# Minibinder variants against the manganese transport regulator

The target was the manganese transport regulator from Bacillota.

Target sequence: MLSPSLEDYLEEIYRFSLNNDVVRVSDIAACLGVTMPSVNNAIRKLSSENYLVYKKYRELVLTDKGRKLGHFLVKRNSILQRFLYVIDSSCDIKAETEAMEHYLSIPTIWAIESLVDFFELNDECAQQFLKHSQKRKQQGLGLVDGYEK

Starting minibinder: SMSEEDKRRLEKIIELLRKGDEIKAYVEAMILAERLIENSKMSEEELKKALEALRKEKKQMEKEGKKGTLAYEIVQEAIVAVRMRLEELEEEKQ

Computed backbone of the complex, before any changes:
Amino acid sequence: MLSPSLEDYLEEIYRFSLNNDVVRVSDIAACLGVTMPSVNNAIRKLSSENYLVYKKYRELVLTDKGRKLGHFLVKRNSILQRFLYVIDSSCDIKAETEAMEHYLSIPTIWAIESLVDFFELNDECAQQFLKHSQKRKQQGLGLVDGYEK
Amino acid sequence: SMSEEDKRRLEKIIELLRKGDEIKAYVEAMILAERLIENSKMSEEELKKALEALRKEKKQMEKEGKKGTLAYEIVQEAIVAVRMRLEELEEEKQ
């Protein structure tokens, strides 16, 4: 089981590999806004678990294990962003997704995907839900004033 | 080909962009990309053509200095979605 931090590194490495032919340690450092030593430490841990390998000149290549997990991590992120959108959350969708995505079980992720797909394919249902959601929000359920979000 | 629902979603994306609601426009674009790939049952050839077009658009945006814009982010995520689907299709052959 990868830590949340290592999952974020692997997800970004995978995303970058889909948009670029070569992935370098420096590219990942720039994308994540972190230091080269921090990236090298994460890469060492990911390599020890057989998610990726070093090539010469600080280039990175994902293993099949790394690509499969990276694929899931990107899909999980997409599913959760769409989930927060379709349930009419007024949150910062990107930040909220980042905060929760590492802690959900696989069965829950797939159940959420099913719900998202249902809403996206059934506009009438989605509109009925939106009306219900707006009505509940008007009831003033913001009783958590002062809670740090 | 695009369904009527897909066309309405595209119109909604354009409307959201006009209003400056970039977050909602981005998420709607993610939904549209997923629906087009899945619902249209795009062939491997169609996906490769889409990928080529997206890469050309990405390069043009880079030449125009548009890195970091919402449009650039949407193109990057579209490339991700298309390549992930191509990987799924390759896996299914095995």

All structures were computed, and every reported effect rests on a model's assessment of the interface, not on measurement.

## E34H and E91W

Binder E34, in helix 2, lay against target R82, while E91, in helix 4, only grazed target K68. The mutations improved predicted target engagement relative to the starting design, and this design became the parent. H34 stayed against R82, and W91 spread across target R67, K68 and H71. A broad indole suits histidine rings and the long stems of basic side chains, which may explain the gain, although H34 could have contributed.

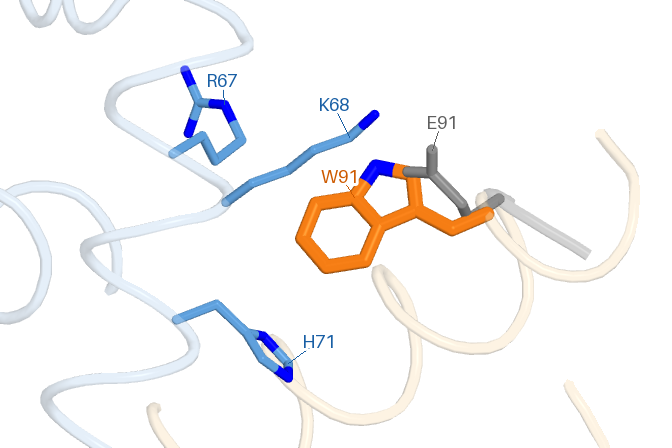
Binder mutation E91W beside target R67, K68 and H71, with the old side chain gray, the new one orange and target residues blue. The close-ups each come from a single predicted structure, whose polar contacts are dashed; the text goes by what most predictions agree on, which may be fewer bonds.

## H34E and M84R

Binder H34 rested on target R82, and M84, in helix 4, nestled among target Y14, H71, V74 and K75. Carrying H34E and M84R, the design was predicted to bind far more weakly than the parent. E34 made only glancing contact, and R84 lost Y14. A positive charge probably suited this partly hydrophobic site near K75 poorly, though the reversion at 34 was not tested alone.

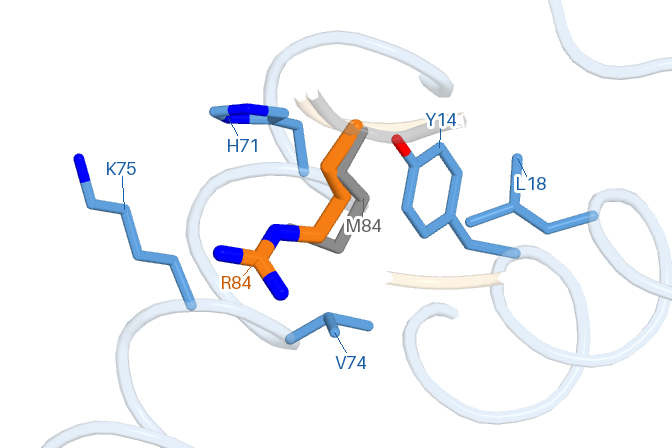
Binder mutation M84R with target Y14, L18, H71, V74 and K75.

## E5K, I31V, M84L and E87D

Binder E5, in helix 1, sat near the like-charged target D123, and I31, in helix 2, touched target R82, Y85 and E120. In helix 4, M84 occupied the site beside target Y14, while E87 hydrogen-bonded to Y14 and paired with target R67. In predicted binding, the parent held a large advantage. K5 reached target L121, L84 and D87 kept their main partners, and V31 lost Y85. Poorer filling by shorter side chains may have been responsible, but no single cause was isolated.

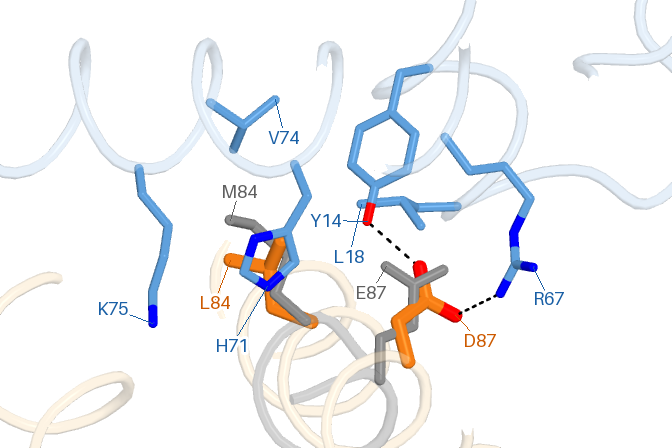
Binder mutations M84L and E87D with target Y14, L18, R67, H71, V74 and K75.

## I23Q and V80I

Binder I23, in helix 2, touched target I93, and V80, in helix 4, touched target L18. Predicted engagement improved, and this design became the parent. Q23 kept the I93 contact and hydrogen-bonded to the backbone of target C91 and I93, while the larger I80 reached target R15 as well as L18. Both an amide suited to exposed backbone and fuller hydrophobic packing could have helped.

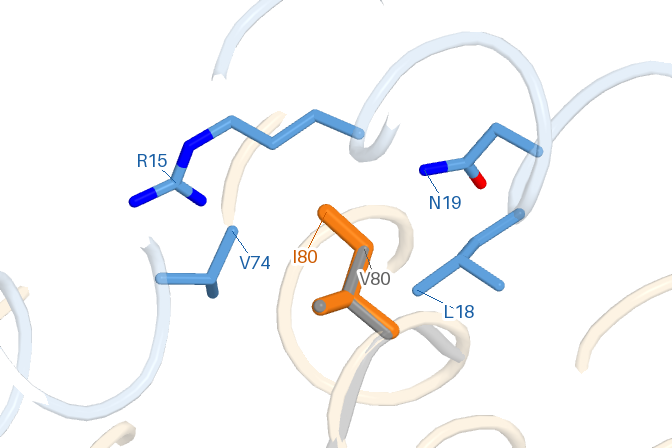
Binder mutation V80I with target R15, L18, N19 and V74.

## R35F and E38Y

In binder helix 2, R35 hydrogen-bonded to the backbone of target E120, and E38 had no consistent partner. With both mutations, the design was expected to bind much like the parent, which was retained. F35 leaned on target L121, and Y38 found no partner. Nonpolar contact may have replaced the hydrogen bond, or position 35 may simply have mattered little.

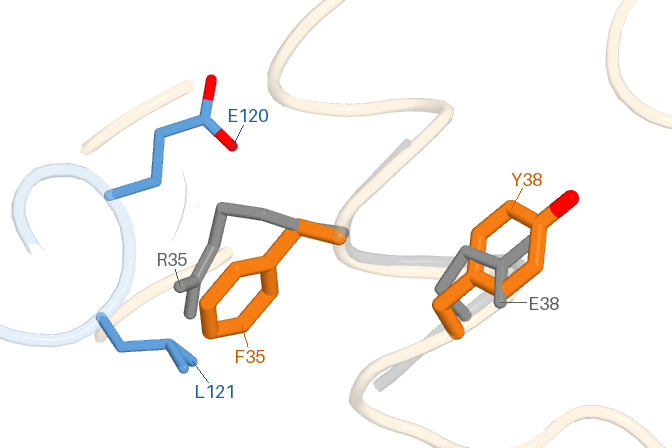
Binder mutations R35F and E38Y with target E120 and L121.

## D6T and N39H

Binder D6, in helix 1, made no lasting target contact, and N39, in helix 2, brushed target L121. Predicted binding was a tie, leaving the parent in place. Neither new residue engaged the target, consistent with both positions being peripheral.

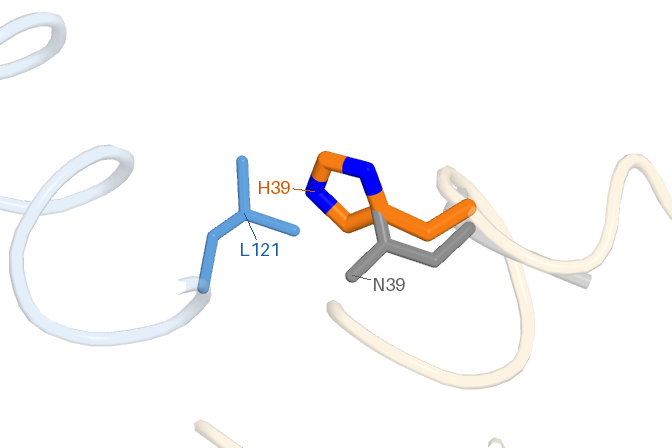
Binder mutation N39H near target L121.

## Q23L and Y26L

Binder Q23 bonded to the backbone of target C91 and I93, while Y26, also in helix 2, skimmed target Q81. The mutations reduced predicted engagement relative to the parent. L23 only grazed target D92, and L26 lost contact altogether. Leucine's side chain cannot form hydrogen bonds, so losing this polar anchor was a likely cost, possibly compounded by the missing ring at 26.

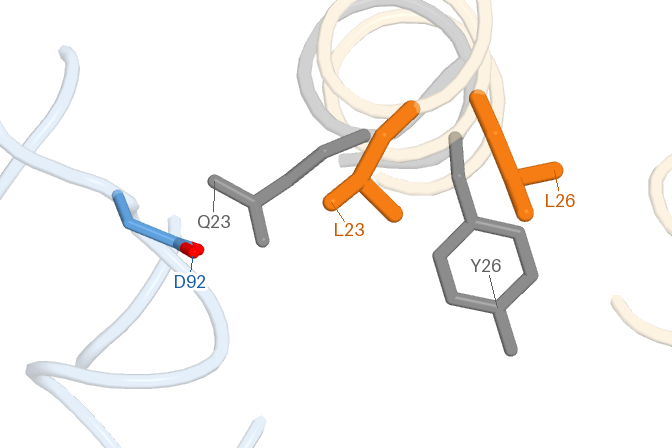
Binder mutations Q23L and Y26L near target D92, with the old binder superimposed on the new pose.

## E5A and E28D

Binder E5 lay near target D123, and E28, in helix 2, both rested against and hydrogen-bonded to target Y85. Carrying these mutations, the design was a weaker predicted binder than the parent. A5 removed a possible charge repulsion, and the shorter D28 kept both interactions with Y85, so the contacts did not explain the decline.

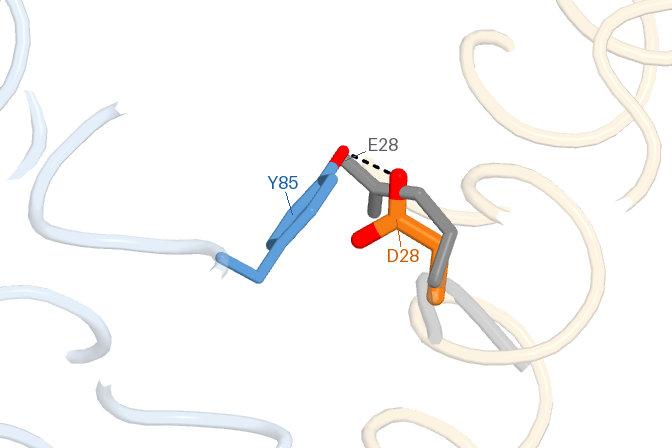
Binder mutation E28D with target Y85.

## V27L and E28I

Binder V27, in helix 2, fitted against target R82, Y85 and I93, next to the bond between binder E28 and Y85. The predicted binding advantage went to the parent. L27 lost R82, I28 touched Y85 without a hydrogen bond, and binder Q23 lost its hold on target C91 and I93. The altered side-chain shapes may have unsettled this end of the helix.

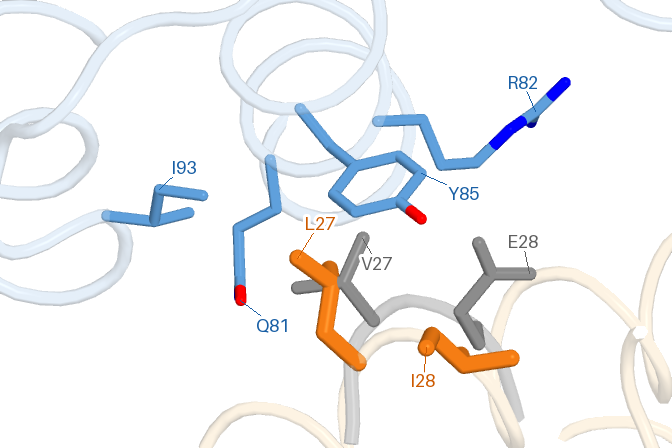
Binder mutations V27L and E28I with target Q81, R82, Y85 and I93.

## Q23M and W91M

Binder Q23 gripped the backbone of target C91 and I93, and W91 covered target R67, K68 and H71. Predicted engagement fell below the parent's. M23 touched target I93 and K94 without the backbone bonds, and M91 hardly reached K68. Methionine offered neither an amide nor a flat aromatic face, and either loss could have mattered.

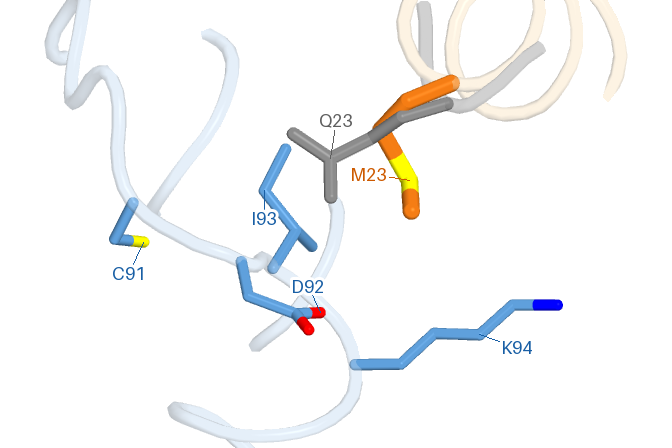
Binder mutation Q23M with target C91, D92, I93 and K94.

## E73F and W91E

In binder helix 4, E73 had no regular partner, whereas W91 lay across target R67, K68 and H71. With E73F and W91E, the design was expected to bind more weakly than the parent. F73 stayed clear of the target, and E91 formed a salt bridge with K68 but gave up the wider contact. An exposed ion pair was probably a poor substitute for the indole, although an indirect effect of F73 remained possible.

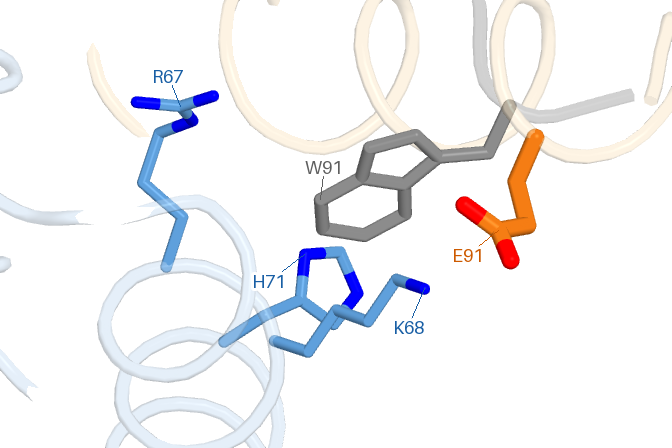
Binder mutation W91E with target R67, K68 and H71.

## E28R and I31V

Binder E28 hydrogen-bonded to target Y85, and I31 spanned target R82, Y85 and E120. The parent again came out ahead in predicted binding. R28 preserved the bond to Y85, but V31 kept only R82, and binder K24 and V27 lost contact with Y85 and R82, respectively. Valine had also lost Y85 earlier, suggesting that it was too short, though the charge reversal at 28 may have contributed.

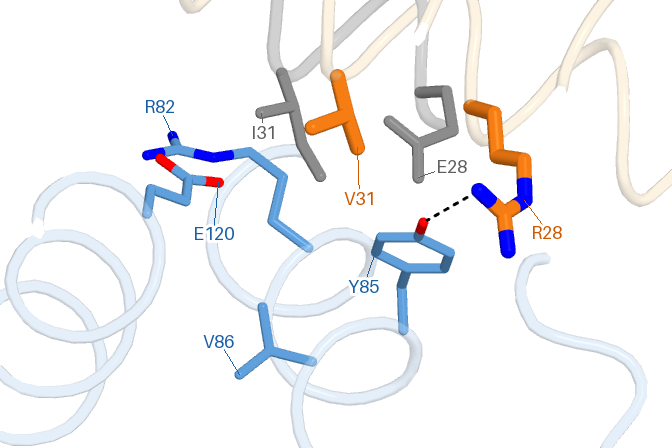
Binder mutations E28R and I31V with target R82, Y85, V86 and E120.

## R35V and E88S

Binder R35 bonded to the backbone of target E120, and E88, in helix 4, touched and hydrogen-bonded to target H71. Predicted engagement was comparable to that of the parent, which was kept. V35 had no target partner, while S88 retained the hydrogen bond with less packing. Position 35 thus seemed tolerant, and a small polar group appeared sufficient at 88.

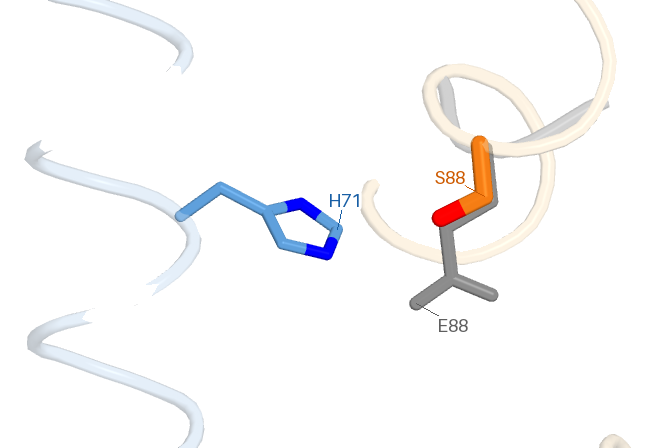
Binder mutation E88S with target H71.

## Y26W, E38Y, Q60E and A78G

Binder Y26 lightly touched target Q81, whereas E38, Q60 (helix 3) and A78 (helix 4) had no persistent target contacts. Carrying all four mutations, the design was a stronger predicted binder and became the parent. W26 hydrogen-bonded to Q81 and lay against target K94, and the other new residues stayed off the interface. The indole, offering a hydrogen-bond donor and a larger face, was the likeliest contributor, but it was not tested alone.

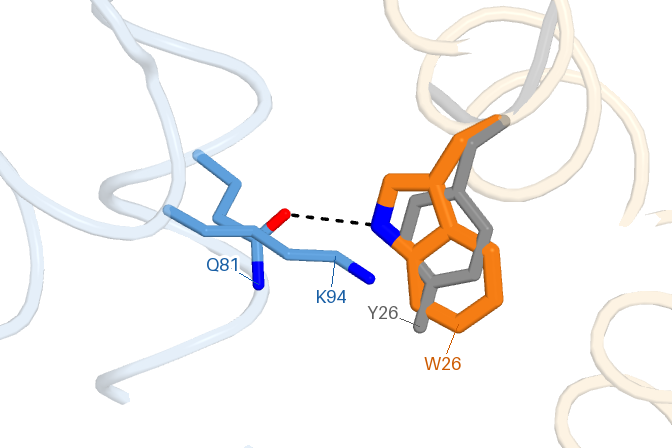
Binder mutation Y26W with target Q81 and K94.

## M30L, E73D, E77D and E88D

Binder M30, in helix 2, contacted target S78, Q81 and R82. In helix 4, E73 now grazed target K94, E77 formed a salt bridge with target R15, and E88 bonded to target H71. Predicted binding was level with the parent, which was retained. L30 lost S78, D73 and D77 fell out of contact, and D88 kept the H71 bond. The R15 salt bridge therefore appeared dispensable.

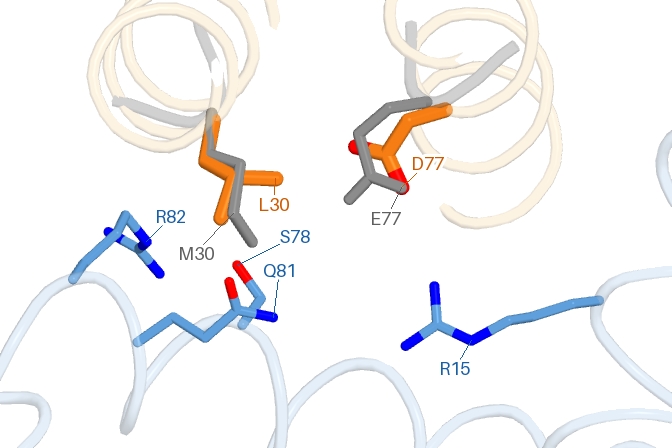
Binder mutations M30L and E77D with target R15, S78, Q81 and R82.

## E28P and I79E

Binder E28 hydrogen-bonded to target Y85, and I79, in helix 4, rested against target N19. The pair lowered predicted engagement relative to the parent. P28 touched Y85 without bonding, E79 scarcely met N19, and binder Q23 lost its contacts with target C91 and I93. Proline may have distorted helix 2, and weaker packing at 79 may have added to the loss.

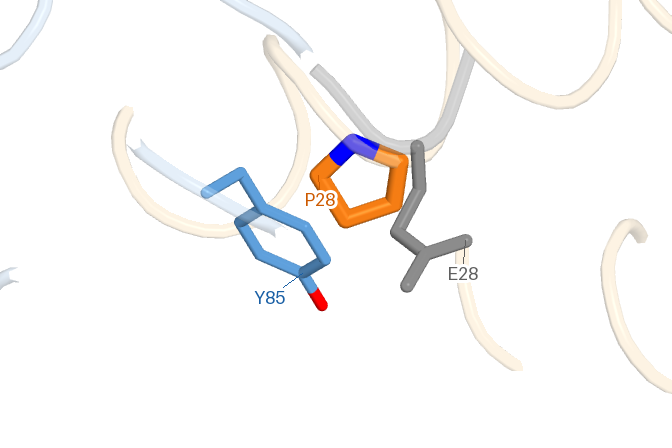
Binder mutation E28P with target Y85.

## Final design and target preferences

The best design combined I23Q, Y26W, E34H, E38Y, Q60E, A78G, V80I and E91W. It was predicted to bind far better than the starting design, with a confidently modelled interface.

Final sequence: SMSEEDKRRLEKIIELLRKGDEQKAWVEAMILAHRLIYNSKMSEEELKKALEALRKEKKEMEKEGKKGTLAYEIVQEGIIAVRMRLEELEWEKQ

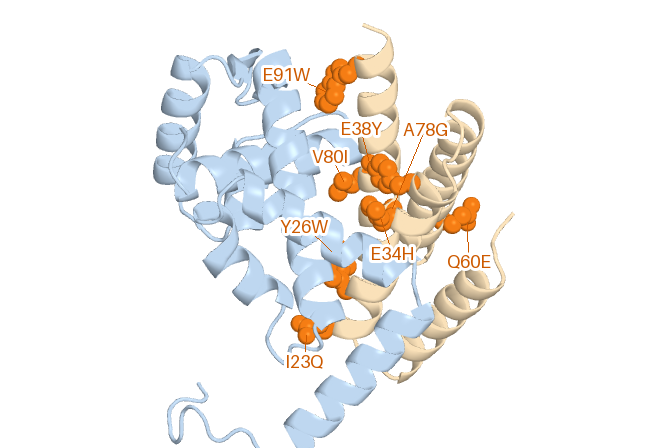
The final complex, with the target pale blue, the binder pale orange and side chains that differ from the start as orange spheres.

Binder helices 2 and 4 carried most of the interface. Because mutations were always combined, preferences at single positions remained inferences.

In helix 2, the predictions favored glutamine at 23 for the backbone of target C91 and I93, and tryptophan at 26 for target Q81 and K94. They also favored V27, E28 and I31 around target Y85, with H34 beside target R82. In helix 4, they favored isoleucines at 79 and 80 against target N19 and L18, methionine at 84 near target Y14 and V74, glutamate at 87 for Y14 and target R67, and tryptophan at 91 over target R67, K68 and H71. Binder positions 6, 35, 38, 39 and 77 appeared permissive, and 88 accepted smaller hydrogen-bonding residues.

The predictions argued against aliphatic residues at 23, valine at 31 and replacing W91 with a non-aromatic side chain. Every design that altered binder E28 or M84 also had weaker predicted binding, even when the main contacts survived.